User: The surface to be covered is a patch of loops and adjoining helices on TsaE, a tRNA threonylcarbamoyladenosine biosynthesis protein from Acidobacteriota.

The target: MTESETQTTRSEAETGAVGRDVAKTLGSGSVVLLSGDLGVGKTAFVRGMAEGLGIDPADVSSPTFTLVQEYRGGRLPLYHVDLYRLKSIEVPDLGLDEITLAGGVTAIEWPDRLPRPFAGAITVRIEHVDASTRTISIE

The starting 64-residue minibinder: QMSSEELTEEYREVYDRILERKGERVEEAGGKREHERGRRQLEKMSPRQKIRQLRIVRKLLARQ

Folding the sequences together gives this model.
């Protein structure tokens, strides 16, 4: 049985607040998969997650260059992954299994690039409604 | 052995070669800004974390 929640947000700040609330409930080993078009608010959601973990949200930016970014300073480390520039066959080279076993929370942007699913992952889908409005579906 | 700055620059050089092989250019407007942000974040990492990042990108380069 799948639990699903859908919320409407009307600003980046509200989208971040959803991420903050989600992150407050997460334990070590949690994986959050973030899907949505470029610019929809995925990184704002992750910035909110950092805040919910007690990590300085100003440090959060999309890790397109680093591929995997680690943020510390809160109750759990946050691993931020951006698969945008990778093909599915390249994803195993990141060692995501080892990262998720290291503890902490892992947030993955562009998860359709994953070659196989993460069991127990929380799926967050952010979709445009209009210029400032989004829907956020959490499963 | 390598300083934190040397690790960051080595990572950048390997990553740029990966992008060249894929036919992508670092100079794309959005990509250039994201690369500059990512470099700053990498500079904040511990030496151990930087070594891990370098291993990742070297594996990606070797796959090609």
């Amino acid at each position: 049985m799948t639990e699903s929640e859908t919320q409407t947000t009307r600003s980046e700040a509200e989208t971040g607040a959803v991420g903050r609330d989600v992150a407050k409930t997460l334990g070590s080993g949690s994986v959050v998969l973030l899907s949505g078009d470029l610019g929809v608010g995925k990184t704002a959601f992750v910035r909110g997650m950092a805040e919910g973990l007690g990590i300085d949200p100003a440090d959060v930016s999309s890790p397109t260059f680093t591929l995997v970014q680690e943020y510390r300073g809160g109750r759990l480390p946050l691993y931020h992954v951006d698969l945008y520039r990778l093909k599915s066959i390249e994803v195993p080279d990141l060692g995501l299994d080892e990262i998720t076993l290291a503890g902490g929370v892992t947030a993955i942007e562009w998860p359709d690039r994953l070659p196989r699913p993460f069991a127990g992952a929380i799926t967050v889908r952010i979709e445009h409604v209009d210029a400032s409005t989004r829907t956020i579906s959490i499963e | 052995q390598m300083s934190s700055e040397e690790l960051t620059e080595e990572y950048r050089e390997v990553y740029d070669r990966i992008l060249e092989r894929k036919g992508e250019r670092v100079e794309e407007a959005g990509g250039k800004r994201e690369h500059e942000r990512g470099r700053r974040q990498l500079e904040k990492m511990s030496p151990r974390q930087k070594i891990r990042q370098l291993r990742i990108v070297r594996k990606l380069l070797a796959r090609q």

How are its mutations judged?

Advisor: Each candidate is compared with the incumbent, the best design so far. All structures and outcomes come from computing and comparing predicted interfaces, with nothing measured.

User: Is a candidate with K44R, I56T and L60F predicted to bind more tightly or more loosely than the start?

Advisor: More loosely, by an uncertain prediction. Helix 2 keeps its charge at 44, while helix 3 trades two aliphatic residues for a polar and an aromatic one. Neither design docks reliably, so contacts cannot explain the result. The start stays.

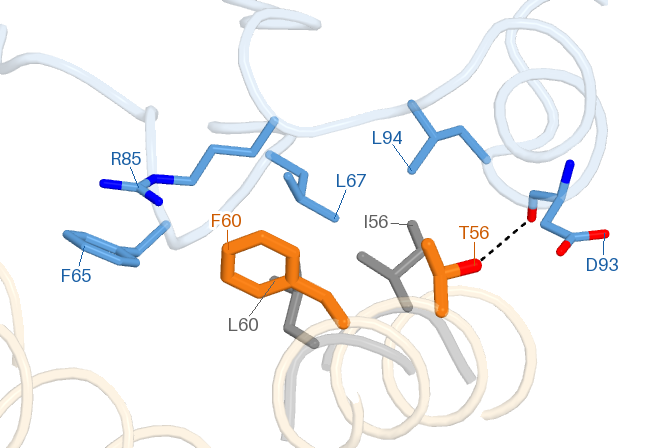
Binder L60F and I56T near target F65, D93 and L94, with the old binder overlaid on the new pose; old side chains are gray, new ones orange and target residues blue. Here and below, any dashes link polar atoms that lie close in one sampled model; the discussion ignores those that don't recur across predictions.

User: Where does E28Q fall: stronger, weaker or unchanged?

Advisor: About unchanged, as modelled. This binder loop loses a negative charge, but the pose remains uncertain and the mutation is dropped.

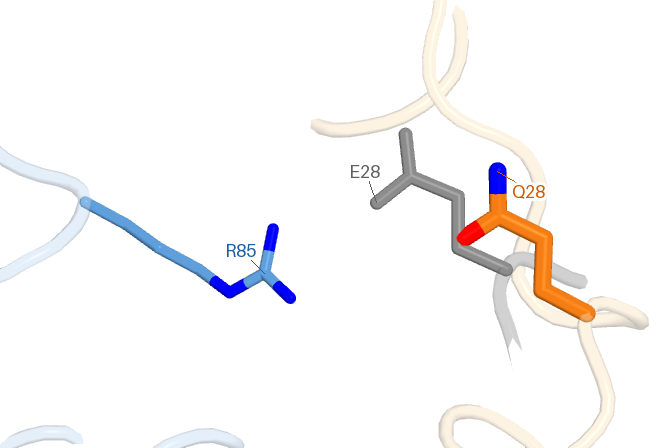
Binder E28Q with target R85.

User: What happens to affinity with E28L?

Advisor: Predicted affinity holds steady. A hydrophobic residue here leaves the docking unresolved too, so the start remains the incumbent.

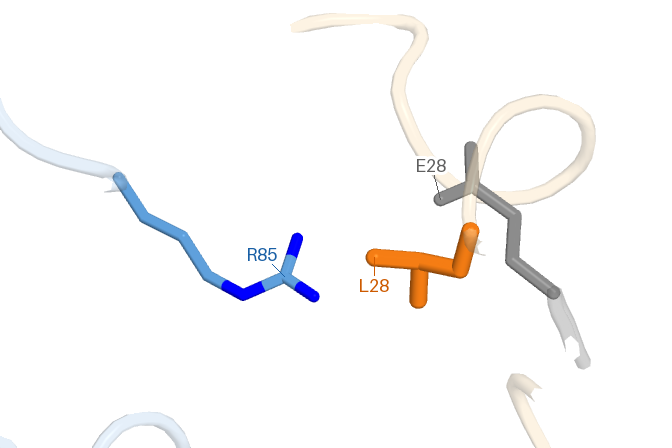
Binder E28L with target R85.

User: Does R12T with E28V help or hurt?

Advisor: The pair helps predicted binding and is carried forward. A credible pose appears, with T12 in binder helix 1 against target F65, while V28 makes no consistent contact. Neither mutation is tested alone, so the credit cannot be divided.

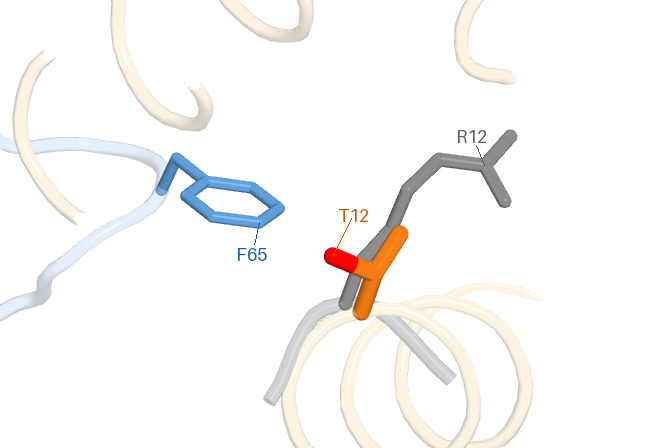
Binder R12T with target F65.

User: Is the candidate with K22Q and E24F tighter or looser?

Advisor: Looser in the prediction, so both are dropped. In the incumbent, K22 on helix 1 forms a salt bridge with target E90 and hydrogen-bonds to the backbone of target R85, whose charge pairs with binder loop residue E24. The candidate has no dependable pose, perhaps because both charge pairs are removed.

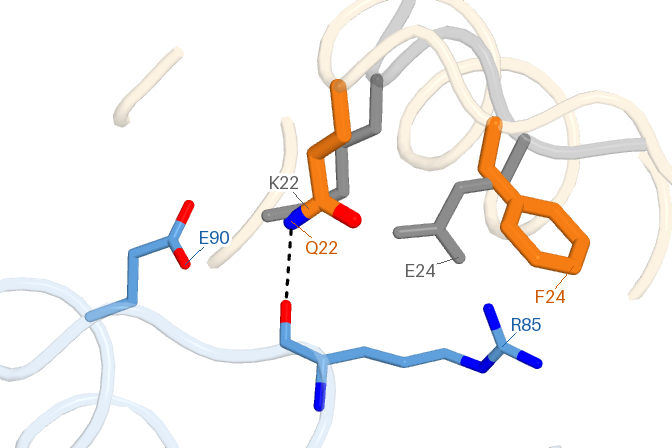
Binder K22Q and E24F with target R85 and E90.

User: Does Q49N count as stronger, weaker or no change?

Advisor: Weaker, as computed, and it is set aside. Q49 on binder helix 3 only grazes target E70, yet shortening it leaves the pose uncertain. So marginal a contact hardly explains this.

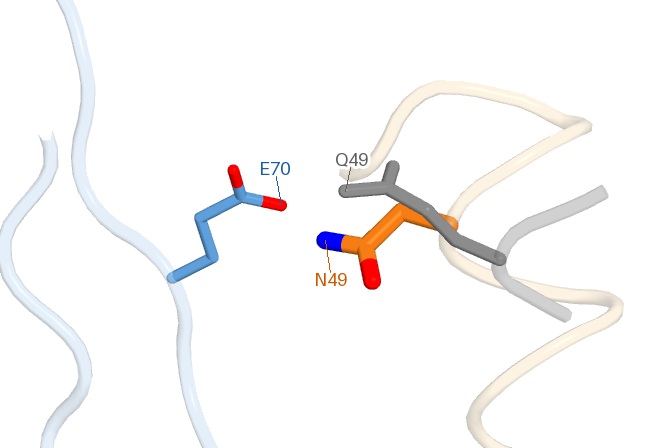
Binder Q49N with target E70.

User: How does affinity respond to G38S and Q41N, both in helix 2?

Advisor: It is expected to hold steady, so the incumbent stays. Binder G38 skims target F65 and T66, whereas S38 hydrogen-bonds to target S61, Q69 and the S62 backbone. Binder residue 41 switches its hydrogen bond from target S61 to the D59 backbone. The pose shifts and helix 1 exchanges contacts, so gains and losses may cancel.

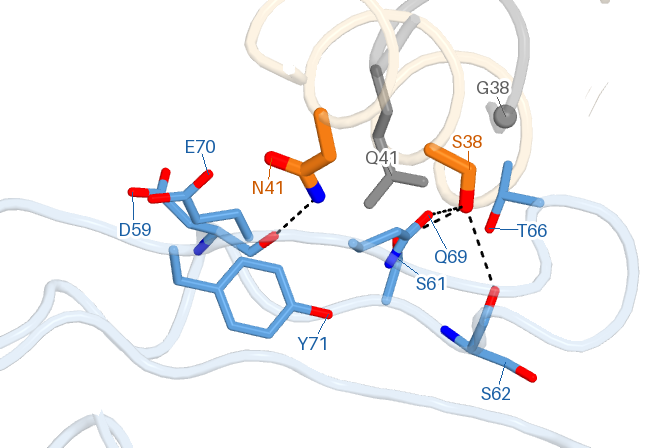
Binder Q41N and G38S with target D59, S61, S62 and Q69.

User: Does Y15M hurt or help?

Advisor: It helps greatly in the prediction and joins the incumbent. Y15 on binder helix 1 hydrogen-bonds to the target's T64 backbone and rests against F65. Methionine gives up that bond but reaches both F65 and L67, suggesting that a flexible nonpolar chain fits this patch better. Binder Q41 also gains a backbone hydrogen bond to target Q69, while binder L42 loses its contact with F65.

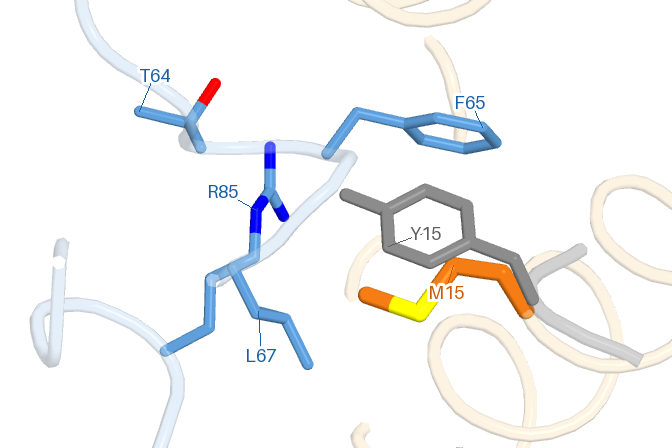
Binder Y15M with target T64, F65, L67 and R85.

User: Is K22H tighter or looser than that incumbent?

Advisor: Far looser, as modelled, so lysine stays. Histidine keeps the bond to the target's R85 backbone, but the salt bridge with E90 becomes a hydrogen bond. Histidine is mostly neutral, so this loss, like that with K22Q and E24F, fits a need for positive charge. Binder Q41 also loses its backbone bond.

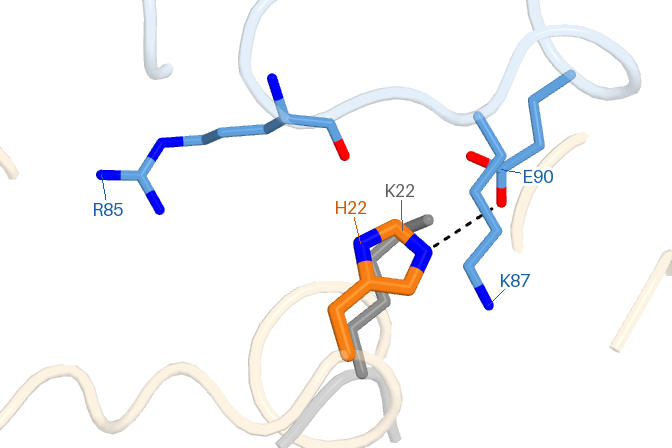
Binder K22H with target R85, K87 and E90.

User: Which bin takes E13R: stronger, weaker or no change?

Advisor: No real change is predicted, and it is not kept. Neither side chain at this helix 1 position steadily engages the target, probably why charge reversal is tolerated.

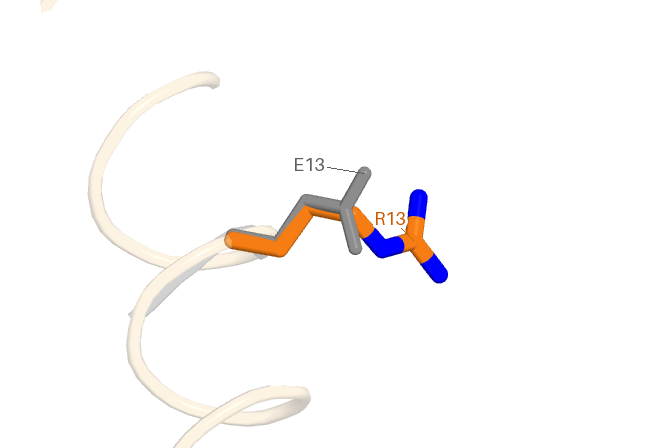
Binder E13R, with no target residue near enough to draw.

User: What does I56L do to affinity?

Advisor: Computed affinity falls sharply, so isoleucine stays. Both isomers sit on binder helix 3 against target L94. Elsewhere, binder E34 and Q53 gain contacts while Q41 loses its backbone bond to target Q69. Isoleucine's branching may fit better, but the contacts do not account for so large a drop.

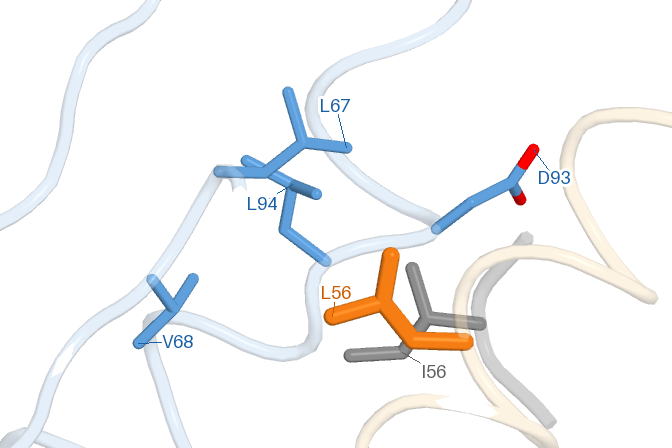
Binder I56L with target L67, V68, D93 and L94.

User: Does Q41N by itself help or hurt?

Advisor: It helps modelled binding and is adopted. Glutamine hydrogen-bonds to target S61 and, through its own backbone, Q69. Asparagine bonds to both and adds the target's S62 backbone, while binder Y11 and E34 gain contacts with target T66 and T64. The shorter amide seems to suit this polar loop in context: its earlier, neutral appearance includes G38S and lacks Y15M.

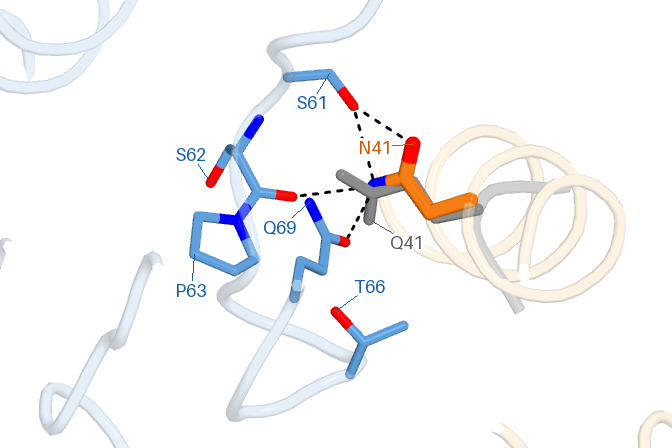
Binder Q41N with target S61, S62 and Q69.

User: Does K59Y make a tighter or a looser binder?

Advisor: A much looser one is predicted, and the incumbent stands. Both side chains on helix 3 lie against target D93, and binder R37 loses contact with target S61. Lysine may better complement the acidic surroundings, although it shows no salt bridge.

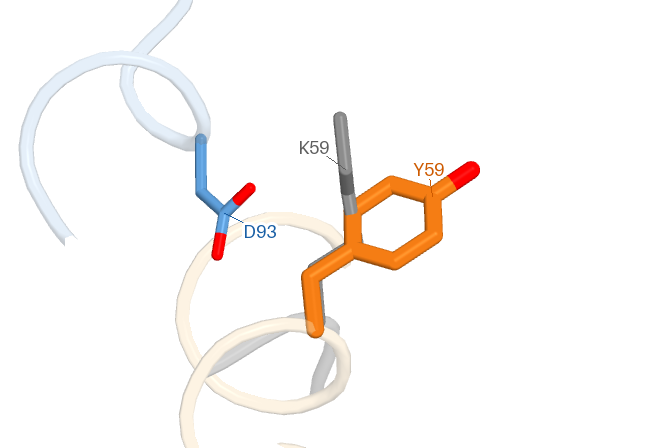
Binder K59Y with target D93.

User: How do L19F, R52N and K59M together sort: stronger, weaker or unchanged?

Advisor: Far weaker, as computed, so none is kept. In the incumbent, L19 on helix 1 meets target F65, while R52 and K59 on helix 3 respectively brush target V68 and lean on D93. The candidate cannot be placed reliably. Added bulk at 19 or the lost positive charges could be responsible.

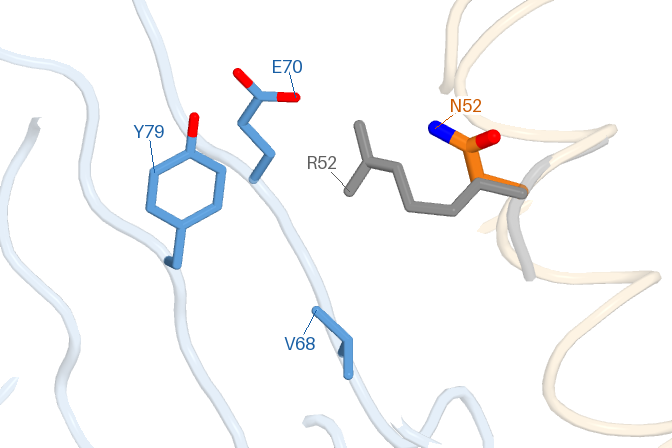
Binder R52N with target V68, E70 and Y79, the candidate overlaid on the earlier design's pose.

User: What becomes of affinity with L42Q and I56G?

Advisor: Predicted affinity falls steeply, and both are dropped. L42 on binder helix 2 nestles against target F65 and T66, whereas glutamine hydrogen-bonds to the V68 backbone. Glycine at binder position 56 gives up target L94 and only skims D93. The pose shifts, and binder Y11 and M15 lose their hold on F65. Lost hydrophobic packing is a plausible cause, though neither mutation is isolated.

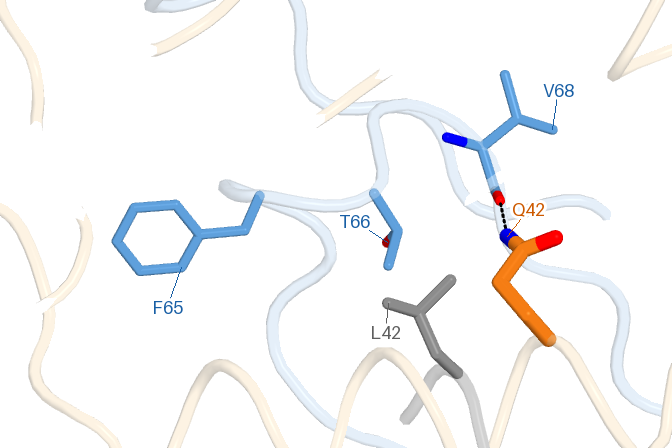
Binder L42Q with target F65, T66 and V68.

User: Do R25S, G31V and H35K hurt or help?

Advisor: Together they help predicted binding and are kept. Binder loop position 25 has no lasting target contact either way. On helix 2, V31 gains a light touch on target R85, and K35 lies against target F65 as histidine does. Binder E24 adds packing against R85, while M15 loses target L67. No single mutation can be credited.

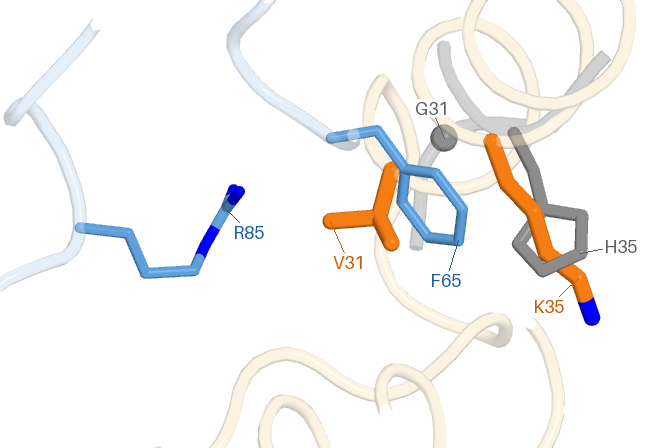
Binder H35K and G31V with target F65 and R85.

User: Which design is best overall?

Advisor: The one carrying R12T, Y15M, R25S, E28V, G31V, H35K and Q41N. It has a confidently modelled interface and is predicted to bind far better than the start.

Its sequence: QMSSEELTEEYTEVMDRILERKGESVEVAGVKREKERGRRNLEKMSPRQKIRQLRIVRKLLARQ

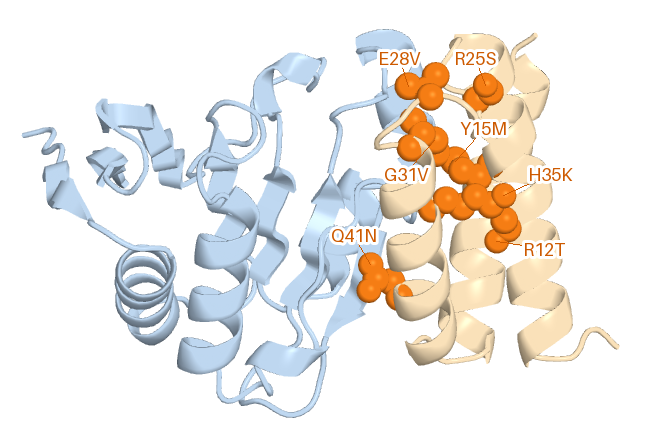
The final complex, with the target pale blue, the binder pale orange and side chains that differ from the start as orange spheres.

User: What does this target want from a binder?

Advisor: The predictions favor nonpolar cover over target F65 and T66, supplied by binder Y11, M15, L19, L42 and M45, with methionine preferred to tyrosine at 15. Beside that patch, they favor a short amide at binder position 41, hydrogen-bonding to target S61, S62 and Q69.

They also favor complementary charges: binder K22 opposite target E90, binder E24 and E34 opposite target R85, and binder K59 and R63 beside target D93. Against target L94, isoleucine is the preferred residue tried at binder position 56. Single mutations support the choices at 15, 22, 41, 56 and 59; the others rest on modelled contacts or grouped mutations.

The predictions argue against replacing the lysines at 22 or 59 with neutral residues, reshaping I56 even conservatively, or shortening Q49. They also caution against trading hydrophobic packing for a new hydrogen bond.